The starting design is an antibody Fv set against an endonuclease from a Marinimicrobia bacterium.

Target: MYYTYVLRSIDGKHRYVGHCKNLNSQLNQHNSKNVKATRYNRPWKIVFSEKFKSINDAIYRERFFKSANGQNWLDEKGY

Starting design: VH: EVQLQQSGGELAKPGASVKMSCKSSGYTFTNFNMHWAKQAAGAGLEWIGYIWPLDSTAAYNAAFKGKATLAADKSSSTAYMAAAALTSEDSAVYYCARSRRTRIDYWGQGTTLTVSS VL: DVLMTQAPLTLPVSLGDQASISCRSSQALVRSDGNTFFEWYLQKPGQSPALLIYKVSNRASGVPDRFSGSGSGTDFTLKISRVEAEDLGVYYCFQSTKKPYTFGGGTKLEIK

This is the structural model for those sequences.
């Protein structure tokens, strides 16, 4: 089982999209470890996630959220 | 359509407290930060702080620490600002304003607070 | 705190003129990731502020293309290519790059 997830920084200005096996473990990693992509805007919160049986589906959904159309979809939802 | 409806004007005596409200509609309340700003008569705007209604995480301008308290009620989609130990310098119009990720895009109509002796 | 200084304080114009409003910050407005969160607002008489420009140069939805924003670092400019009566009011710059977030003192655009 796999997840696609969306993070936002506390001030709401920064967003990060990723995939993982465990949401809580991954969030703790972003907030407590020096992860290059997310270290400057800690702390982060999970604002959205989707569950998939396949890692390829989670990666595909991550790519969508990183595209221009996916960014617009997230923006309109407030994610 | 996004709307922010603020509570009516307040008249208070020095030393009192006030709590004003900002009811939102037309969007998912918990997904956007709510900012508050002060505009004294004939003056510019001053940022008070924001609250993220999802978990009530708030940030304050140090000038308003101890003066203002921000709160959010998810069940009513309403943000609140309380102000304590009022003086005449607290007389102003107070705005709530919703922010998207990169900008404040909607403002309430303002609540006028008048503090008199 | 980041001090935001607008000039001029009052800008008298004739309809159809070009107008230019400056905002200067006391510190460079850039985050470590390169982003600058800088906005322009118009407050028409008796109204709440309304967003015109965000992230320095992006027009908000519904804002006419006669409005343009530019700048970087400490110097930012709002230009109006042809002033119309509906453009009159007080213009505020605002930064949310560094806490506390701060507004400029305002520039009143008025008819000569």
């Amino acid at each position: 089982m796999y997840y696609t997830y969306v993070l936002r920084s506390i001030d709401g200005k920064h967003r990060y999209v990723g995939h993982c096996k465990n949401l809580n473990s991954q969030l703790n990693q972003h907030n407590s470890k020096n992860v290059k992509a997310t270290r400057y805007n800690r702390p982060w919160k999970i604002v959205f996630s989707e569950k998939f049986k396949s890692i390829n589906d989670a990666i595909y959904r991550e790519r969508f959220f990183k595209s221009a159309n996916g960014q617009n979809w997230l923006d309109e939802k407030g994610y | 359509e996004v709307q922010l409806q603020q509570s009516g004007g307040e008249l208070a005596k020095p030393g009192a407290s006030v709590k004003m409200s900002c009811k939102s509609s037309g969007y998912t309340f918990t997904n956007f930060n709510m900012h508050w700003a002060k505009q004294a008569a004939g003056a510019g705007l001053e940022w008070i702080g924001y609250i993220w209604p999802l978990d009530s995480t708030a940030a304050y301008n140090a000038a308003f620490k101890g003066k203002a308290t921000l709160a959010a009620d998810k069940s009513s989609s309403t943000a609140y600002m309380a102000a304590a130990a009022l003086t005449s310098e607290d007389s102003a119009v107070y705005y709530c304003a919703r922010s998207r990720r990169t900008r404040i895009d909607y403002w309430g109509q303002g609540t006028t607070l008048t503090v008199s002796s | 705190d980041v001090l935001m200084t607008q000039a001029p304080l009052t800008l008298p114009v004739s309809l159809g003129d070009q107008a230019s409003i400056s905002c200067r910050s006391s510190q460079a407005l850039v985050r470590s990731d390169g982003n600058t969160f800088f906005e322009w607002y118009l407050q028409k008489p008796g109204q709440s502020p309304a967003l015109l420009i965000y992230k320095v140069s992006n027009r908000a939805s519904g804002v006419p293309d006669r409005f343009s924003g530019s700048g970087s670092g400490t110097d930012f400019t709002l230009k109006i290519s042809r002033v119309e009566a509906e453009d009159l009011g007080v213009y505020y710059c605002f930064q949310s790059t560094k806490k506390p977030y701060t507004f400029g003192g305002g520039t009143k655009l008025e008819i000569k």

Numbering is sequential along each chain. Binder residues are marked VH or VL, and unmarked residues are the target's. All structures here are modeled and all outcomes computed, so read every effect on binding as a prediction.

Both chains meet the target loop from Ile10 to Lys13. VH Asn33 hydrogen-bonds to the Asp11 backbone, VH Tyr50 rests against Asp11, and VL Arg31 forms a salt bridge with it. VL Ser96 hydrogen-bonds to Lys13, while VL Phe37 lies over Lys13 and His14. To one side, VH Trp52 covers Ile10, Lys45 and Val47, and VH Asp55 pairs with Lys45. CDR-H1 and CDR-H3 reach the stretch from Asp75 to Gly78.

Each round modifies the reference, meaning the best design so far, and only an improvement replaces it.

## Round 1

Should VH Y50F with VL R31S and F37Y be considered a gain-of-binding variant?

No, it is predicted to lose binding. In CDR-H2, VH Phe50 still touches Asp11 and adds Ile10. In CDR-L1, VL Tyr37 keeps its predecessor's contacts, but the short VL Ser31 gives up the Asp11 salt bridge and only grazes His14. CDR-H1 also lets go of Lys77 and Gly78. No single substitution can be blamed.

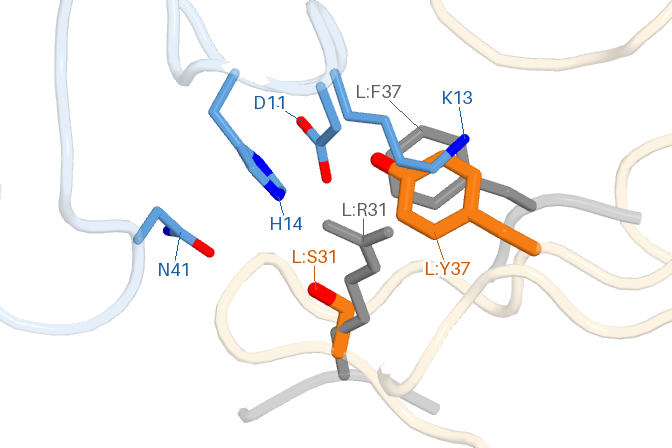
VL R31S and F37Y near Asp11, Lys13 and His14, with old side chains gray, new ones orange and target residues blue. Here and below, any dashes link polar atoms that lie close in one sampled model; the description keeps to bonds found in a majority of the models.

## Round 2

Would VH S99L likely compromise the binder's hold on the target?

Unlikely; the hold is predicted to tighten. In CDR-H3, serine makes no lasting contact, whereas leucine reaches Gly12. Glycine leaves its backbone exposed, and a nonpolar side chain plausibly covers that surface well. VH Asn33 also gains a hydrogen bond to the Ile10 backbone, although VH Arg100 loses its Glu76 salt bridge. This design becomes the reference.

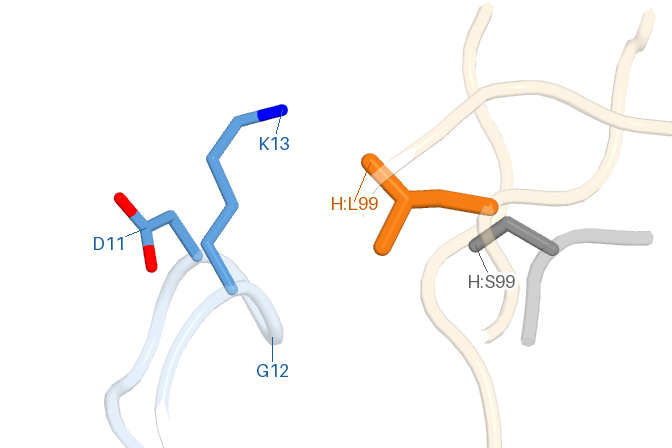
VH S99L beside Asp11, Gly12 and Lys13.

## Round 3

Do VH F32W, Y50T and W52F reduce affinity for the target?

Yes, predicted affinity falls sharply, and no reliable pose emerges. In the reference, VH Phe32 of CDR-H1 meets Gly78, VH Tyr50 meets Asp11, and VH Trp52 covers Arg8, Ile10 and Val47. Enlarging one ring, removing another and shrinking the third may spoil the fit in several places.

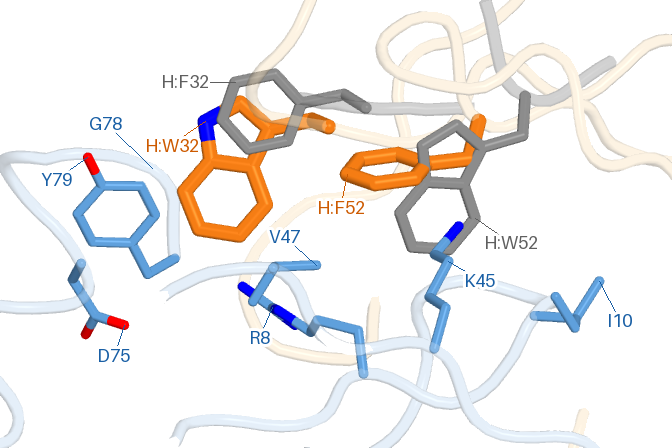
VH W52F and F32W with Arg8, Ile10, Val47 and Gly78.

## Round 4

Is the VH N33G version a better binder than the reference?

No, it is predicted to be far poorer, with no dependable placement on the target. The CDR-H1 asparagine hydrogen-bonds to the backbone of Ile10 and Asp11. Glycine removes that amide and makes the loop more flexible. Since this substitution comes alone, VH Asn33 looks like an anchor.

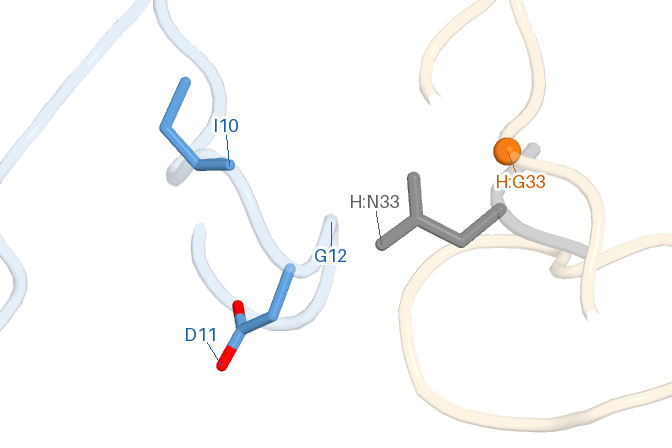
VH N33G beside Ile10, Asp11 and Gly12.

## Round 5

What happens to binding if we introduce VH T57D and T102R with VL S96G?

Predicted binding drops steeply, and the pose becomes uncertain. VH Thr57 in CDR-H2 hydrogen-bonds to Lys45. Lys13 bonds to both the backbone of VH Thr102 in CDR-H3 and VL Ser96 in CDR-L3. Losing the serine hydroxyl while putting arginine near that lysine could disrupt its site, though the effects cannot be separated.

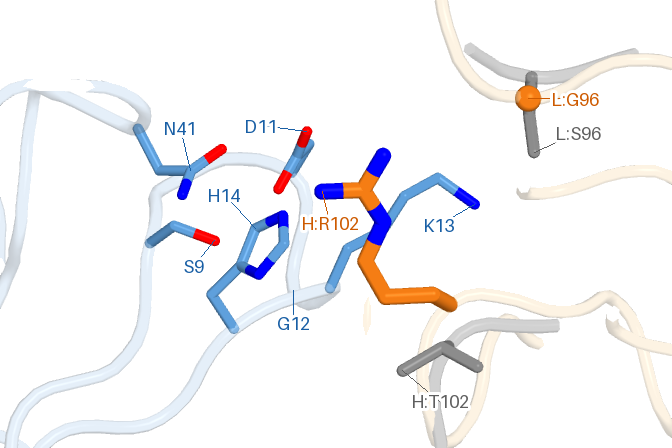
VH T102R and VL S96G around Lys13 and His14, with the variant laid onto the earlier pose.

## Round 6

Should VH W52Y with VL R31T and S32N count as a gain-of-binding variant?

Yes, it is predicted to gain binding, and it becomes the reference. The smaller VH Tyr52 keeps Arg8 but leaves Ile10 and Val47. VL Thr31 gives up the bonds to Asp11 and His14, while VL Asn32 touches Tyr40 as serine did.

These local contacts do not explain the gain. A slight resettling might: VH Leu99 now reaches Lys13, the VL Ser96 backbone bonds to that lysine, and VH Arg100 regains Glu76. The Asp11 salt bridge appears dispensable here.

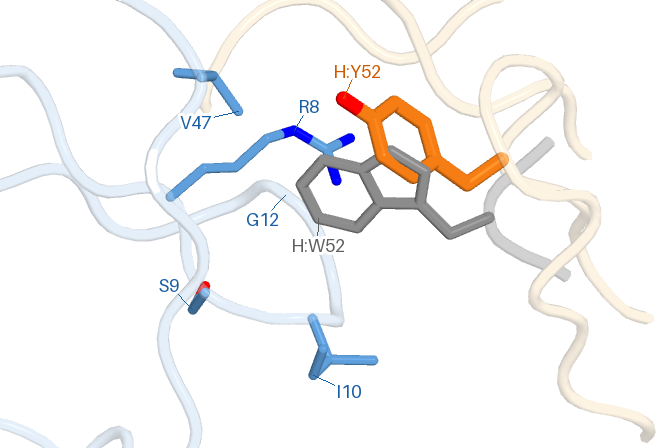
VH W52Y near Arg8, Ile10 and Val47.

## Round 7

Would VH Y52P with VL D33T and Y101L likely weaken the hold?

Yes, severely in the model, which finds no convincing pose. Proline removes the ring lying against Arg8 and constrains CDR-H2. In CDR-L1, VL Asp33 touches Tyr40 and hydrogen-bonds to Asn41, which an uncharged, branched threonine may not reproduce. VL Tyr101 in CDR-L3 only brushes Asp11 and Lys13, though it might support neighboring loops.

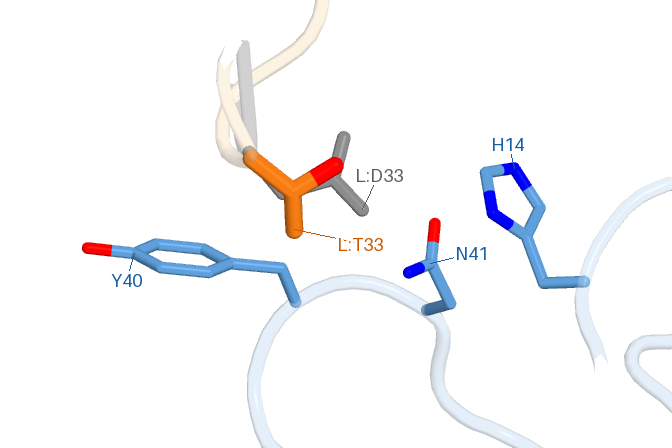
VL D33T near His14, Tyr40 and Asn41, with the variant laid onto the earlier pose.

## Round 8

Do VH Y52I and D55R with VL S96N reduce affinity?

Yes, computed affinity decreases greatly, leaving no trustworthy pose. Arginine at VH 55 replaces the salt-bridge partner of Lys45 with a like charge, so repulsion is plausible. Isoleucine also removes the flat face next to Arg8, and asparagine may be too large where VL Ser96 bonds to Lys13.

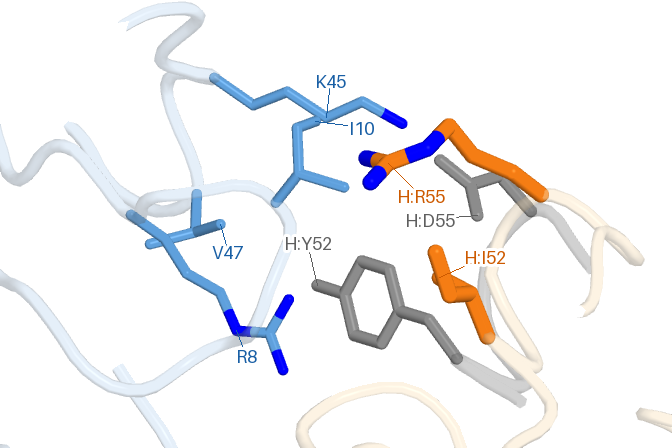
VH D55R and Y52I near Arg8 and Lys45, with the variant laid onto the earlier pose.

## Round 9

Is the VL F38L version a better binder than the reference?

No, they are predicted to be on par. Neither side chain at this CDR-L1 position keeps contact with the target, which probably explains why a smaller hydrophobic residue is tolerated. The reference stays.

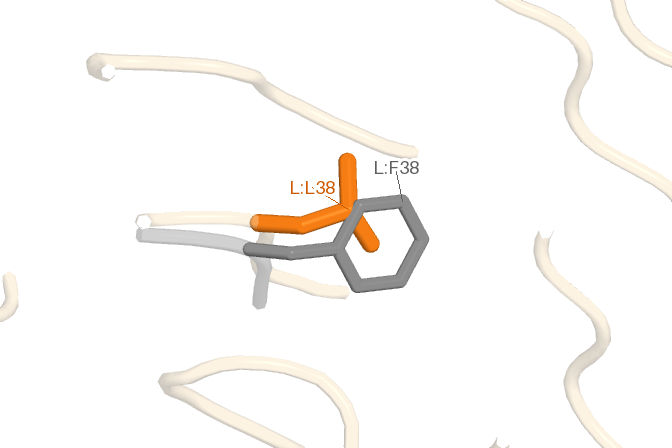
VL F38L, with no target residue close enough to draw.

## Round 10

What happens to binding if we introduce VL F38L, T97S and K99S together?

Binding is predicted to increase, making this the reference. VL positions 38 and 99 remain out of contact, and VL Ser97 in CDR-L3 just grazes Lys13. Elsewhere, VL Asp33 gains a hydrogen bond to His14. Because F38L alone is neutral, the CDR-L3 substitutions probably contribute, perhaps indirectly through loop shape.

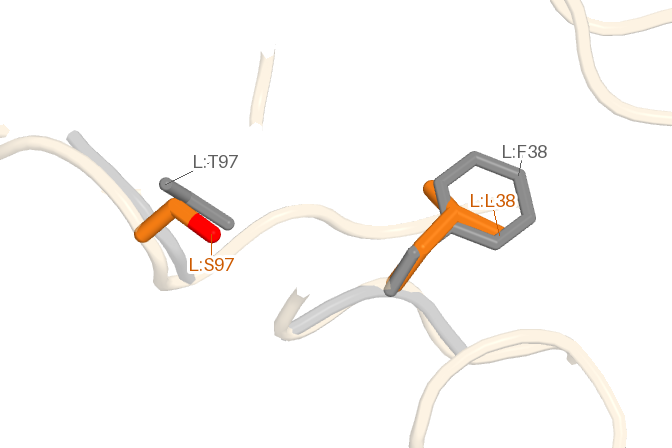
VL T97S and F38L, with no target residue close enough to draw.

## Round 11

Should VH R100G with VL D33N and F37Y be considered a gain-of-binding variant?

No, the predicted loss is large, and the complex has no reliable pose. Glycine removes the CDR-H3 side chain resting on Asp75. Asparagine takes the charge from VL Asp33, possibly weakening its bonds to His14 and Asn41. VL F37Y keeps its contacts in round 1, so the other two are likelier suspects.

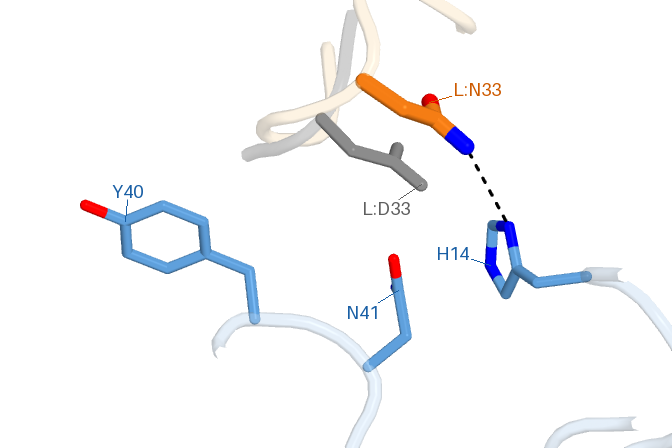
VL D33N beside His14, Tyr40 and Asn41.

## Round 12

Would VH N31Q and R101Y with VL F37I likely compromise the hold?

Yes, the modeled hold is much weaker and the placement unclear. VH Arg101 in CDR-H3 sits near the like-charged Arg15, but it also pairs with Asp75 and bonds to the Lys13 backbone. Tyrosine cannot supply that salt bridge. Meanwhile, glutamine lengthens the CDR-H1 residue bonded to the Lys77 backbone, and isoleucine removes the ring over Lys13 and His14. Any of these could matter.

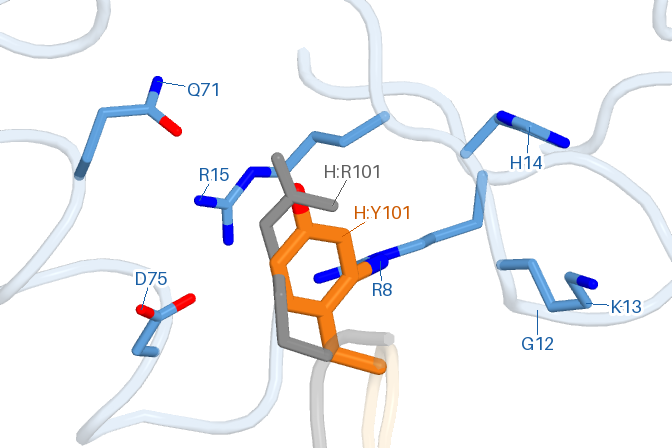
VH R101Y among Lys13, Arg15 and Asp75.

## Round 13

Does VH Y52R reduce affinity for the target?

Yes, predicted affinity plunges, and no credible pose remains. Tyrosine lies against Arg8, and aromatic faces generally suit arginine's flat, charged group. This lone substitution trades the ring for a positive charge, which Arg8 probably repels.

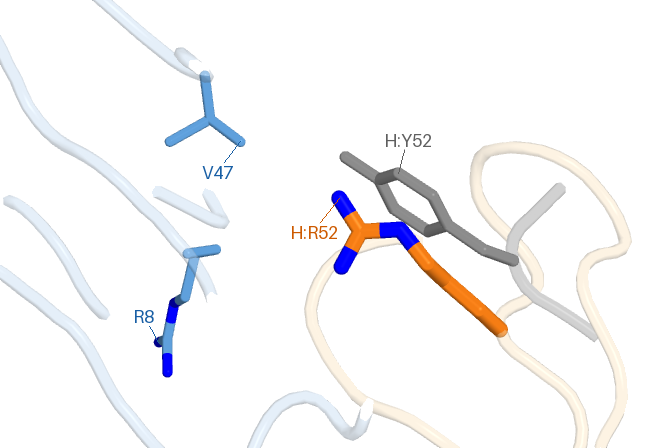
VH Y52R near Arg8 and Val47.

## Round 14

Is the version with VH Y52W and L99S plus VL N32S a better binder?

No, it is predicted to be much poorer, without a dependable pose. All three restore starting residues. Serine probably uncovers Gly12 and Lys13, consistent with round 2. Yet VH Trp52 and VL Ser32 contact the target in earlier designs, so the size of the loss suggests that their surroundings matter.

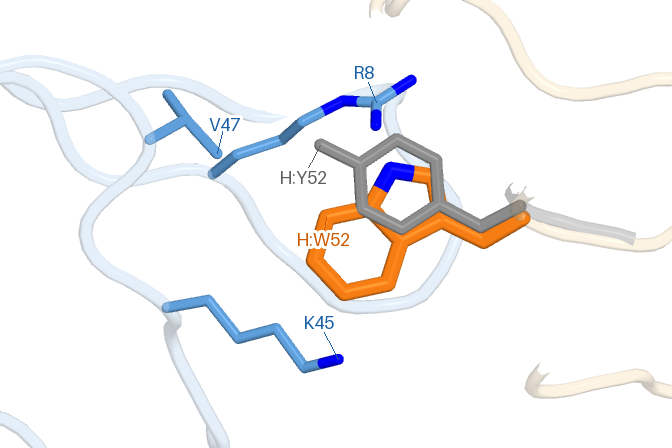
VH Y52W near Arg8, Lys45 and Val47, with the variant laid onto the earlier pose.

## Round 15

What happens to binding if we introduce VL T31Q, N32S and S99K?

Predicted binding stays about level, so the reference stands. The longer VL Gln31 reaches His14 with a hydrogen bond, VL Ser32 keeps the Tyr40 contact, and VL Lys99 makes no lasting contact. These positions seem tolerant, although opposing effects could cancel.

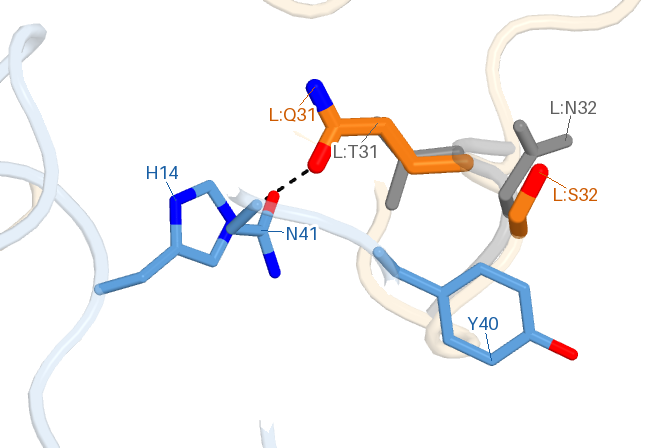
VL N32S and T31Q near His14, Tyr40 and Asn41.

## Round 16

Should VH L99Y be considered a gain-of-binding variant?

No, it is predicted to lose binding. Tyrosine still covers Gly12 and Lys13 and even adds a hydrogen bond to Lys13. However, VH Asn33 loses a hydrogen bond to Arg8, and VH Arg101 loses its bond to the Lys13 backbone and its packing against Asp75. The larger ring may displace useful neighbors.

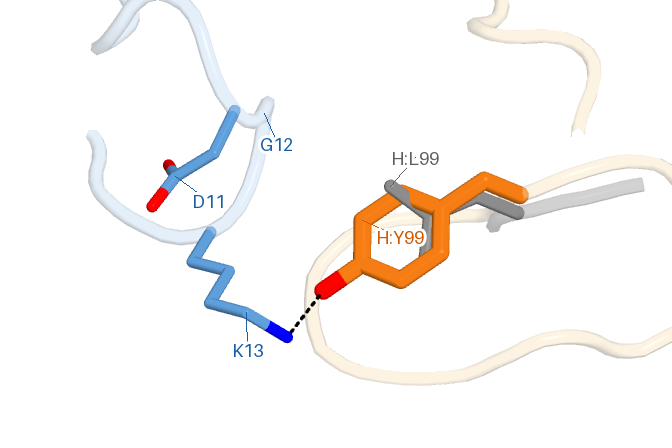
VH L99Y beside Asp11, Gly12 and Lys13.

## Round 17

Would VH D55R, L99E and R100Y likely compromise the hold?

Yes, a severe weakening is predicted, with no clear pose. As in round 8, arginine replaces the acidic partner of Lys45. Glutamate puts a charge where leucine covers Gly12, near the acidic Asp11, and tyrosine removes a positive charge beside Asp75 and Glu76. Each is a plausible mismatch.

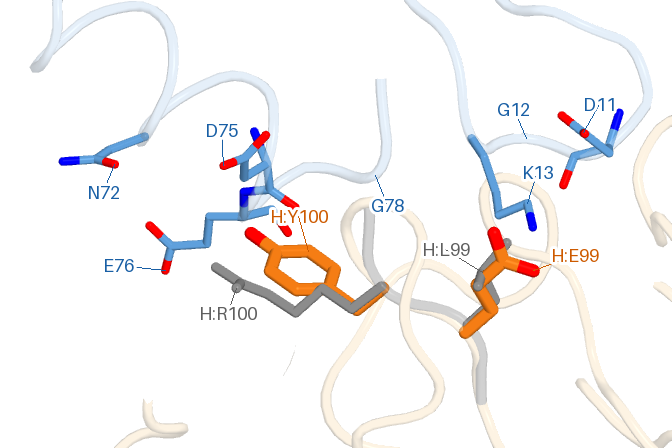
VH L99E and R100Y near Gly12, Lys13, Asp75 and Glu76, with the variant laid onto the earlier pose.

## Round 18

Do VH D55E and L99V with VL D33N reduce affinity?

Yes, computed affinity falls a long way, and the pose is again unreliable. The substitutions look mild, but glutamate lengthens the partner of Lys45, valine shortens the reach toward Gly12 and Lys13, and asparagine neutralizes the partner of His14 and Asn41. Length and charge may both matter closely here.

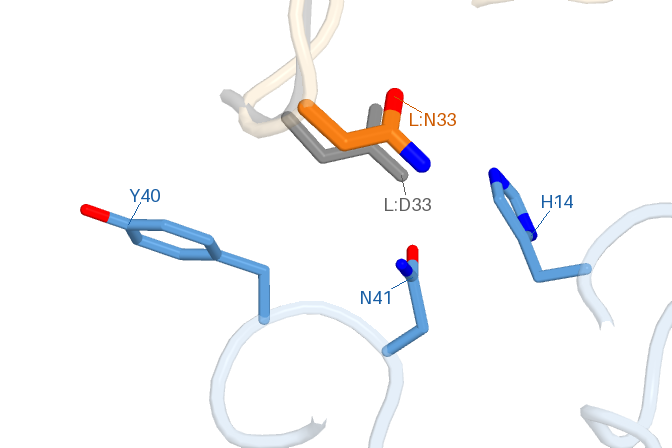
VL D33N near His14, Tyr40 and Asn41, with the variant laid onto the earlier pose.

## What this target favors

The best design overall comes from round 10. It carries VH W52Y and S99L with VL R31T, S32N, F38L, T97S and K99S. Its predicted binding is far better than the start's, though its interface is modeled with only moderate confidence.

Final design: VH: EVQLQQSGGELAKPGASVKMSCKSSGYTFTNFNMHWAKQAAGAGLEWIGYIYPLDSTAAYNAAFKGKATLAADKSSSTAYMAAAALTSEDSAVYYCARLRRTRIDYWGQGTTLTVSS VL: DVLMTQAPLTLPVSLGDQASISCRSSQALVTNDGNTFLEWYLQKPGQSPALLIYKVSNRASGVPDRFSGSGSGTDFTLKISRVEAEDLGVYYCFQSSKSPYTFGGGTKLEIK

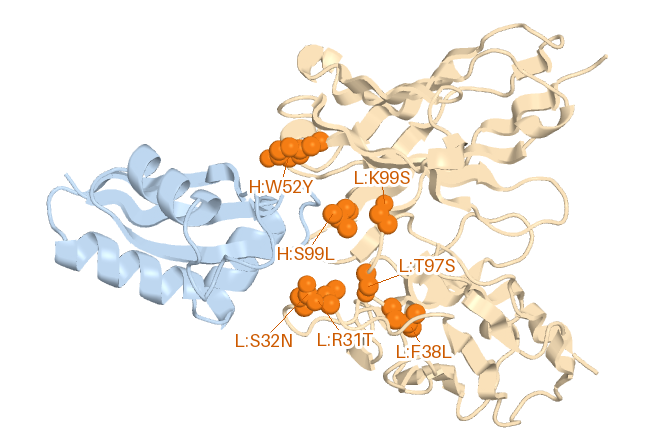
The whole final complex, with the target pale blue, the binder pale orange and side chains that differ from the start as orange spheres.

The predictions favor a close fit around the target's Asp11 to Lys13 loop. Single substitutions give the clearest guidance: an asparagine at VH 33 to bond with Arg8 and the Asp11 backbone, a medium-sized nonpolar leucine at VH 99 over Gly12 and Lys13, and a tyrosine rather than an arginine at VH 52 against Arg8.

With less certainty, because they change only in groups, the predictions favor VH Asp55 and Thr57 at Lys45, and VH Arg100 and Arg101 at Asp75. The same holds for the small hydroxyl of VL Ser96 at Lys13, the ring of VL Phe37 over Lys13 and His14, and the acidic VL Asp33 at His14 and Asn41. VL positions 31, 32, 38 and 99 appear more forgiving.

The models argue against positive charges facing Arg8 or Lys45, glycine in place of a hydrogen-bonding side chain, and a bulky ring at VH 99, where an added hydrogen bond comes at the expense of neighboring contacts.